User: What is the target, and where does the binder sit?

Model: It is a glutaminase from Plantibacter. The binder, a nanobody, is modelled against a helix and neighbouring strands and loops. Every structure and binding effect described here is computed, not measured.

User: The target sequence is: MTALHELLVQAAARLQAAGVHDEALAEVYTPRGIPLVKRAPALRPIGRAWRLGVVLVSVDGRLFTAAESTRAVEPKWFNHRSSEVEHRRIAQQAAHRGPFAEGDVVNFEVVELALDEASLRAGSGPLSIVDDTIMLRWAGHDLGLTPLDAYLDDRVSLLIGE

The starting nanobody is: EVQLVESGGGVVQPGGSLRLSCAASGSTIRSFAMAWYRQAPGKQRELVALILHSGITNSADSVKGRFTISRVNAKDTVYLQMNSLRPEDTALYYCYMFLDGSLDDESYWGQGTLVTVSS

Structure prediction before any mutation:
């Protein structure tokens, strides 16, 4: 068990022990349809993780990003419907109709971050190595670059009410 | 309505010190990251320092060792202690409050407080 893996497992263990709610991870798929009738994209579960700011951690110490999130609740209708509003409504409906508990947070467009040393040195999503320290870019500015262990501890402390 | 109000700006001689304050109303700051930005005349707004919930900080190289960001969550206030001020530090200083996550893209800007460093 690497030091990084142990860090992630311990972060998850703290959250689990404190009873912090995890969230769903999902993938987009197109359900099988009747000929000449197209089906809308749907969401299906692929796991669960706790959101720690810009990353999500699973109970077994895997780390993810998710480009999209929604809640599994019936969407509200709006008078004007921009493409952004309609996109959010479609995603929310897909989560509501899917096999997710009512009110669950569903994260999709999920990417599992590669955590081996070679991947980290090459850059793994928001992760990088600077002077042998694993860093996380949590904001689009260079000052949003923080040691991963410090960032995770900050986010865990916030969620458990430290 | 969430508001950020900066104070503590003014005119100071080179080598002097100022302490900027940013008071939040309409929301607590506990769950937010906090930052100070500055904008000098004719220049782009730049990030000066930031601080996470637990007090982890980072500062721009141009101010490292001279400026210290801090927060007092119980007062919903963030501070910027500015020491060894230089004419280059002359700018309008803004408080910025934001969430660091894709689920809730919530952010707020203050109106700014002017710092002038001149003899």
């Amino acid at each position: 068990m690497t030091a990084l893996h142990e860090l992630l497992v311990q972060a998850a263990a703290r959250l689990q022990a404190a009873g912090v709610h995890d969230e769903a991870l999902a993938e987009v798929y197109t359900p099988r349809g009747i000929p000449l009738v197209k089906r809308a994209p749907a969401l299906r579960p692929i796991g669960r993780a706790w959101r720690l700011g810009v990353v999500l951690v699973s109970v077994d110490g895997r780390l993810f990003t998710a480009a999209e999130s929604t809640r599994a609740v019936e969407p509200k209708w709006f008078n004007h419907r921009s493409s952004e509003v309609e996109h959010r409504r479609i995603a929310q409906q897909a989560a509501h109709r899917g096999p997710f508990a009512e009110g669950d947070v569903v994260n999709f467009e999920v990417v599992e971050l590669a955590l081996d040393e070679a991947s980290l040195r090459a850059g793994s999503g928001p992760l990088s190595i600077v002077d042998d320290t694993i860093m996380l870019r949590w904001a689009g500015h260079d000052l949003g670059l923080t040691p991963l262990d410090a960032y995770l501890d900050d986010r865990v402390s916030l969620l458990i009410g430290e | 309505e969430v508001q950020l109000v900066e104070s503590g700006g003014g005119v100071v001689q080179p080598g002097g010190s100022l302490r900027l304050s940013c008071a939040a109303s309409g929301s607590t700051i506990r769950s937010f990251a906090m930052a100070w930005y500055r904008q000098a005349p004719g220049k782009q707004r730049e990030l000066v320092a930031l601080i996470l919930h637990s007090g982890i900080t980072n500062s721009a190289d141009s101010v490292k060792g001279r400026f210290t960001i801090s927060r007092v969550n119980a007062k919903d206030t963030v501070y910027l202690q500015m020491n060894s001020l230089r004419p280059e530090d002359t700018a309008l200083y803004y408080c910025y409050m934001f969430l660091d996550g894709s689920l809730d893209d919530e952010s707020y800007w203050g109106q700014g407080t002017l710092v002038t460093v001149s003899s």

Numbering runs sequentially along each chain, not by an antibody scheme. All swaps are in the binder, and each mutant is built on the baseline, the best design so far.

In CDR2, Leu50 rests against target Trp138 and Leu143, while Phe98 in CDR3 meets the same tryptophan. Is this binder improved by leucine 50 to phenylalanine with phenylalanine 98 to tyrosine?

Model: It appears not; predicted binding worsens greatly. No reliable pose emerges. Both side chains grow, so crowding around target Trp138 is plausible.

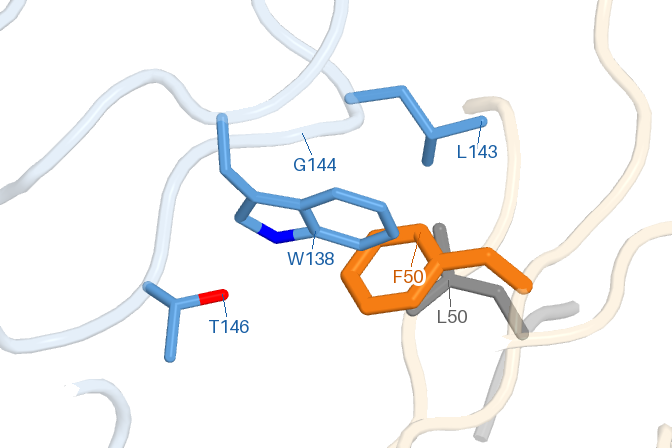
Leucine 50 to phenylalanine is shown near target Trp138 and Leu143, with the old side chain gray, the new one orange and target residues blue. Only one of the repeated predictions is pictured each time, with dashes for its possible hydrogen bonds; a bond that most other predictions lack is treated as absent in the text.

User: His53 in CDR2 lies against target Leu158, and Phe98 against target Trp138. Does histidine 53 to leucine, with phenylalanine 98 to leucine, render the binder less effective?

Model: Yes, it is predicted to be far less effective. The complex cannot be placed with confidence. Losing an aromatic ring beside the tryptophan may matter, but neither swap is isolated.

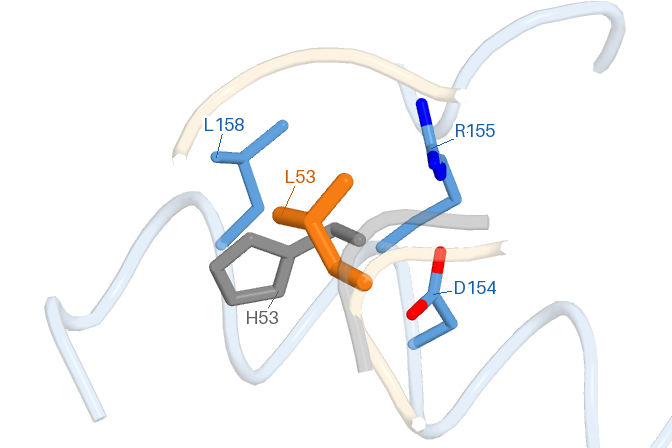
Histidine 53 to leucine is shown beside target Asp154, Arg155 and Leu158.

User: Ser31 in CDR1 contacts target Leu158, and Ser59 in CDR2 grazes target Leu143. Summarise the consequence of serine 31 to arginine with serine 59 to tyrosine.

Model: Reduced binding is predicted. Both new residues only skim those leucines, though binder Asn58 gains a hydrogen bond to the backbone of target Leu145. The extra bulk seems to add no useful packing.

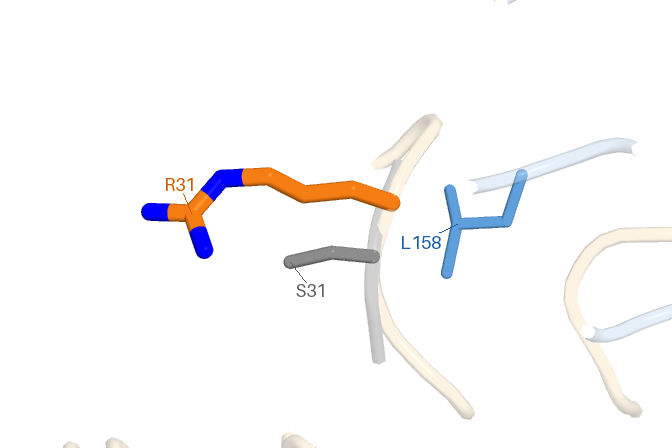
Serine 31 to arginine is shown beside target Leu158.

User: In CDR2, His53 meets target Leu158, and Ser54 hydrogen-bonds to target Asp154 through both backbone and side chain. What is expected from histidine 53 to tyrosine with serine 54 to lysine?

Model: Predicted binding improves, and this mutant becomes the baseline. Tyr53 lies against target Ser157 and Leu158, Lys54 forms a salt bridge with target Asp153, and both make backbone hydrogen bonds to target Asp154. Binder Arg30 gains a bond to target Leu158's backbone, while Ser31 loses its packing there. A positive charge and a broader ring probably suit this acidic, partly nonpolar helix.

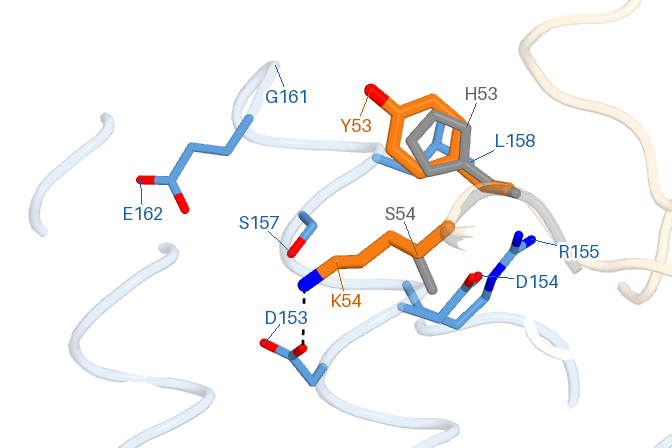
Histidine 53 to tyrosine and serine 54 to lysine are shown with target Asp153, Asp154, Ser157 and Leu158.

User: Ser59 brushes target Leu143, and Gly101 in CDR3 brushes target Arg51 and Gly53. Is the binder improved by serine 59 to lysine with glycine 101 to glutamate?

Model: It appears not; computed binding is much worse, with no dependable pose. The loop may need glycine's small size or flexibility.

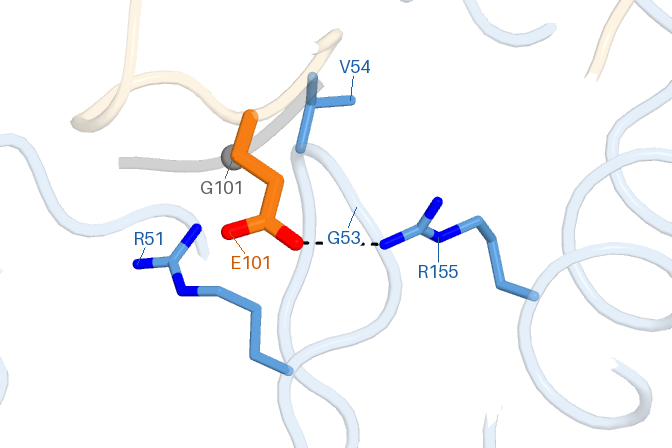
Glycine 101 to glutamate is shown near target Arg51, Gly53 and Arg155.

User: Arg30 in CDR1 touches target Leu158 and bonds to its backbone, while Leu50 contacts target Trp138 and Leu143. Do arginine 30 to phenylalanine and leucine 50 to phenylalanine make the binder less effective?

Model: Yes, far less effective in the prediction. Phe30 keeps the packing but loses the hydrogen bond, and Phe50 keeps only the tryptophan contact. These losses may outweigh added packing by binder Ser31 and Leu103.

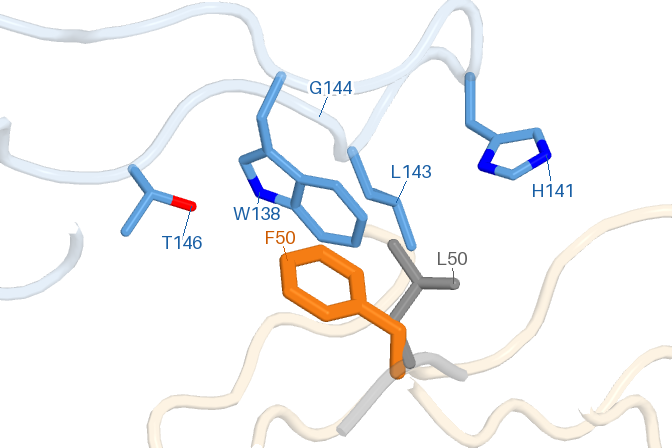
Leucine 50 to phenylalanine is shown among target Trp138, His141 and Leu143.

User: Asn58 in CDR2 touches target Leu143 and hydrogen-bonds to its backbone, while Gly101 skims target Arg51 and Gly53. Summarise the effect of asparagine 58 to leucine with glycine 101 to glutamate.

Model: Greatly reduced binding is predicted, and the pose is uncertain. Leucine's side chain cannot make that hydrogen bond, though Glu101, shared with an earlier poor mutant, could also be responsible.

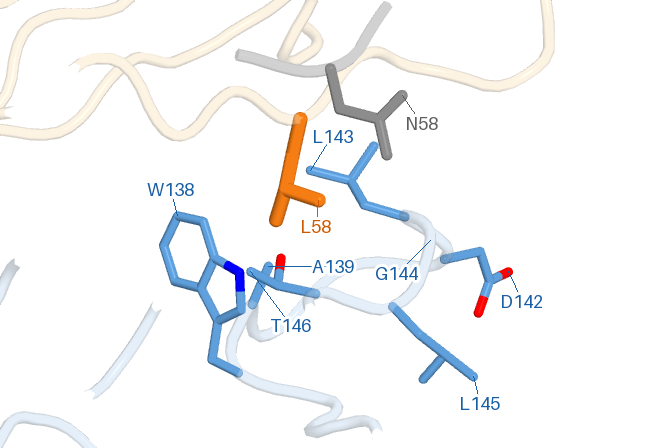
Asparagine 58 to leucine is shown beside target Leu143, Gly144 and Leu145.

User: Leu50 and Phe98 both lean on target Trp138. Report the expected outcome of leucine 50 to tyrosine with phenylalanine 98 to tryptophan.

Model: Binding is expected to be severely impaired relative to the baseline. No trustworthy pose results, so overcrowding by the larger rings is only an inference.

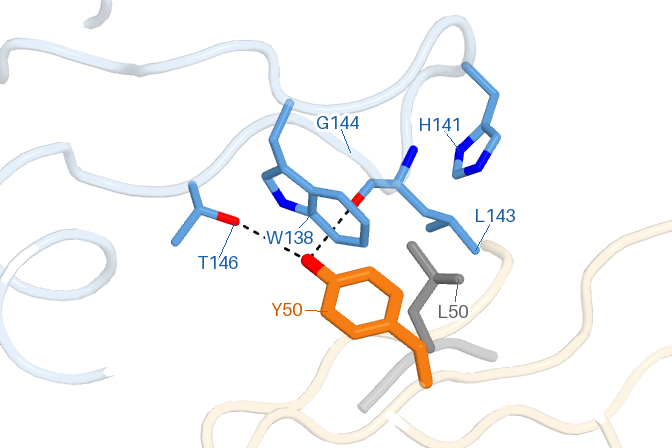
Leucine 50 to tyrosine is shown near target Trp138, Leu143 and Thr146.

User: In CDR3, Gly101 grazes target Arg51, and Ser102 hydrogen-bonds to it. Is the binder improved by glycine 101 to aspartate with serine 102 to tyrosine?

Model: It appears not; modelled binding worsens sharply, leaving no reliable pose. An acid near arginine sounds attractive, but there may be no room for a side chain at 101.

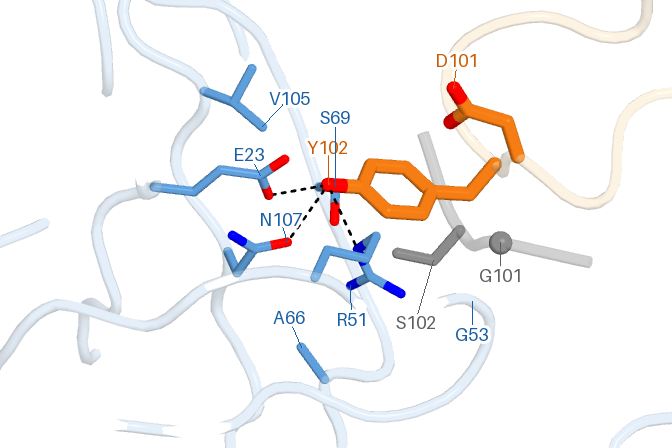
Glycine 101 to aspartate and serine 102 to tyrosine are shown with target Glu23, Arg51 and Gly53.

User: Thr57 in CDR2 has no lasting contact. Asp100 in CDR3 meets target Trp138, hydrogen-bonds to target Tyr151 and forms a salt bridge with target Arg155. Do threonine 57 to serine and aspartate 100 to glutamate render the binder less effective?

Model: No, it is predicted to be more effective, and both swaps join the baseline. Glu100 only brushes target Gly53, Trp138 and Ala139, while binder Tyr53 gains packing with target Glu162, and binder Leu103 with target Thr70. With the aspartate's bonds gone, the contacts do not readily explain the gain.

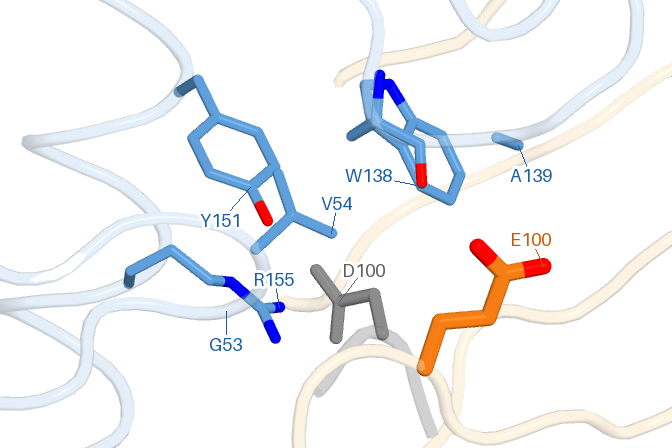
Aspartate 100 to glutamate is shown among target Trp138, Tyr151 and Arg155.

User: Ala33 in CDR1 touches target Trp138, as does Leu50, which also reaches target Leu143. Summarise the consequence of alanine 33 to valine with leucine 50 to tyrosine.

Model: Predicted binding is greatly reduced. Both still meet the tryptophan, and new hydrogen bonds appear, including from Tyr50 to target Thr146 and the backbone of target Leu145. However, binder Leu52 loses its tryptophan contact, and binder Arg30 and Asn58 lose their bonds to the target backbone. The added bulk probably displaces neighbours.

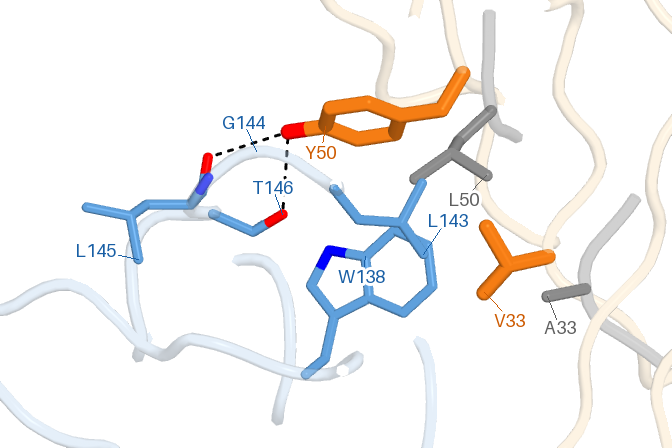
Alanine 33 to valine and leucine 50 to tyrosine are shown with target Trp138, Leu145 and Thr146.

User: Ile56 in CDR2 sits against target Ala150 and Asp154, and Phe98 against target Trp138. What is expected from isoleucine 56 to aspartate with phenylalanine 98 to methionine?

Model: Binding is expected to fall far below the baseline. Met98 retains its contact, but Asp56 hardly reaches target Ala150, and binder Leu52 loses packing with target Tyr151. Replacing a nonpolar group with an acid likely suits this acidic helix poorly.

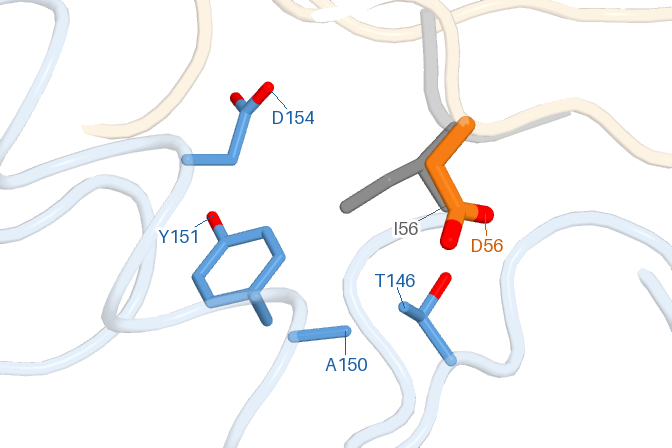
Isoleucine 56 to aspartate is shown near target Ala150, Tyr151 and Asp154.

User: In CDR3, Ser102 now grazes target Arg51, and Leu103 nestles against target Ser69, Thr70 and Val105. Is the binder improved by serine 102 to tyrosine with leucine 103 to histidine?

Model: It appears not; predicted binding is about the same, so the baseline stays. Tyr102 rests against target Arg51, while His103 merely skims target Ala67. One contact gained may offset those lost.

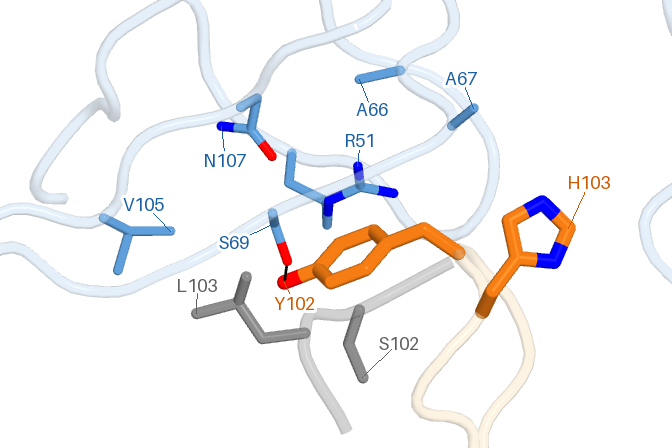
Serine 102 to tyrosine and leucine 103 to histidine are shown near target Arg51, Ala67 and Val105, with the old binder laid onto the new pose.

User: Lys54 pairs with target Asp153 and contacts target Asp154 and Ser157, while Leu103 meets target Ser69, Thr70 and Val105. Do lysine 54 to tyrosine and leucine 103 to tryptophan make the binder less effective?

Model: Yes, much less effective by prediction, with no convincing pose. Removing the charge, overfilling the space at 103, or both could explain it.

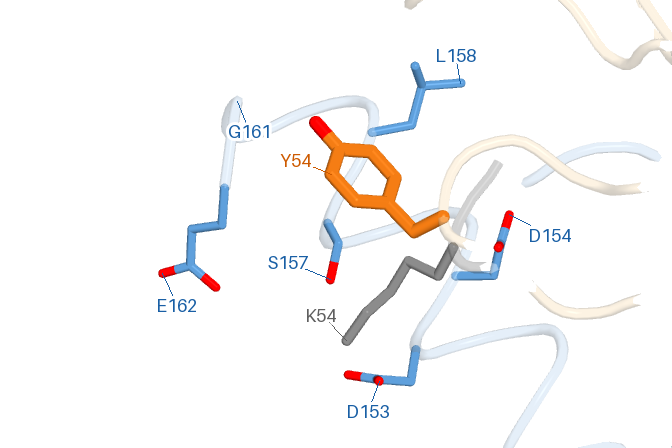
Lysine 54 to tyrosine is shown beside target Asp153, Asp154 and Ser157.

User: Leu52 in CDR2 contacts target Trp138, Tyr151 and Asp154, and Gly101 now makes a backbone hydrogen bond to target Arg51. Summarise the effect of leucine 52 to aspartate with glycine 101 to aspartate.

Model: Computed binding is greatly reduced, and the pose is unresolved. Burying an acid beside target Asp154 is probably costly, as replacing the glycine may be.

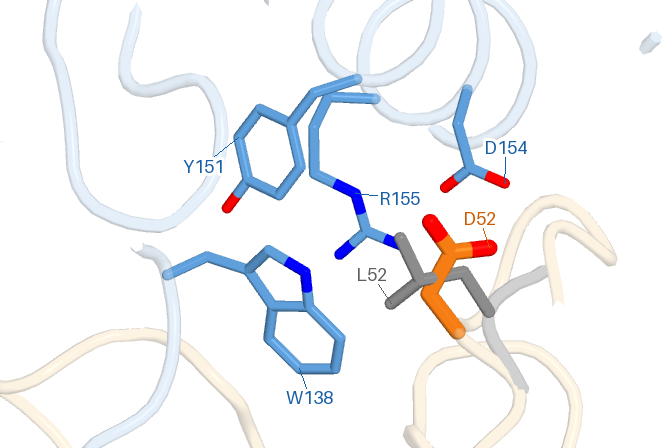
Leucine 52 to aspartate is shown near target Trp138, Tyr151 and Asp154, with the mutant laid onto the earlier design's pose.

User: In CDR1, Ser31 lightly touches target Arg155 and Leu158, and Phe32 has no consistent contact. Report the expected outcome of serine 31 to proline with phenylalanine 32 to alanine.

Model: Binding is expected to improve, making this the baseline. Both new residues only graze the target helix. Elsewhere, binder Lys54, Ile56 and Glu100 gain packing with target Asp153, Thr146 and Arg155 respectively, while binder Arg30, Ala33 and Leu52 each lose a contact. A reshaped CDR1 may let the other loops settle better.

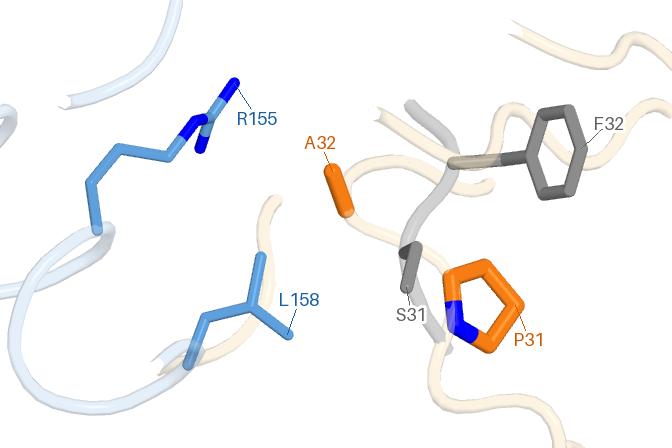
Serine 31 to proline and phenylalanine 32 to alanine are shown near target Arg155 and Leu158.

User: Which design is best overall?

Model: The one carrying Pro31, Ala32, Tyr53, Lys54, Ser57 and Glu100. It is predicted to bind far better than the start, with a confidently modelled interface.

Its sequence is: EVQLVESGGGVVQPGGSLRLSCAASGSTIRPAAMAWYRQAPGKQRELVALILYKGISNSADSVKGRFTISRVNAKDTVYLQMNSLRPEDTALYYCYMFLEGSLDDESYWGQGTLVTVSS

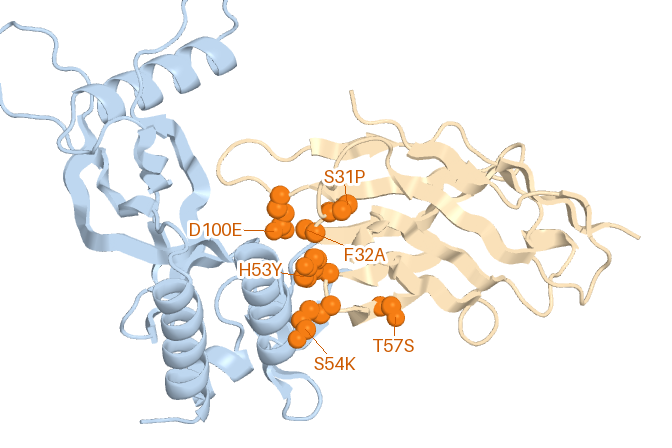
The whole final complex shows the target in pale blue and the binder in pale orange, with side chains that differ from the start as orange spheres.

User: What does this target want from a binder?

Model: The predictions favor an interface led by CDR2. Binder Leu50 and Leu52 cover target Trp138, with framework Leu47 and CDR2's Asn58 against target Leu143. Along the target helix, they favor an aromatic at binder position 53, a positive charge at 54 and a nonpolar side chain at 56. In CDR3, Glu100 ultimately forms a salt bridge with target Arg155, Ser102 hydrogen-bonds to target Glu23, and Leu103 covers the strands, though those last two positions allow some variation together. In CDR1, proline with alanine is favored despite little direct contact.

The predictions disfavor mutants with aromatics at 50, acids at 52, 56 or 101, or replacements for Phe98. Because the swaps all come in pairs, each preference at a single position remains an inference.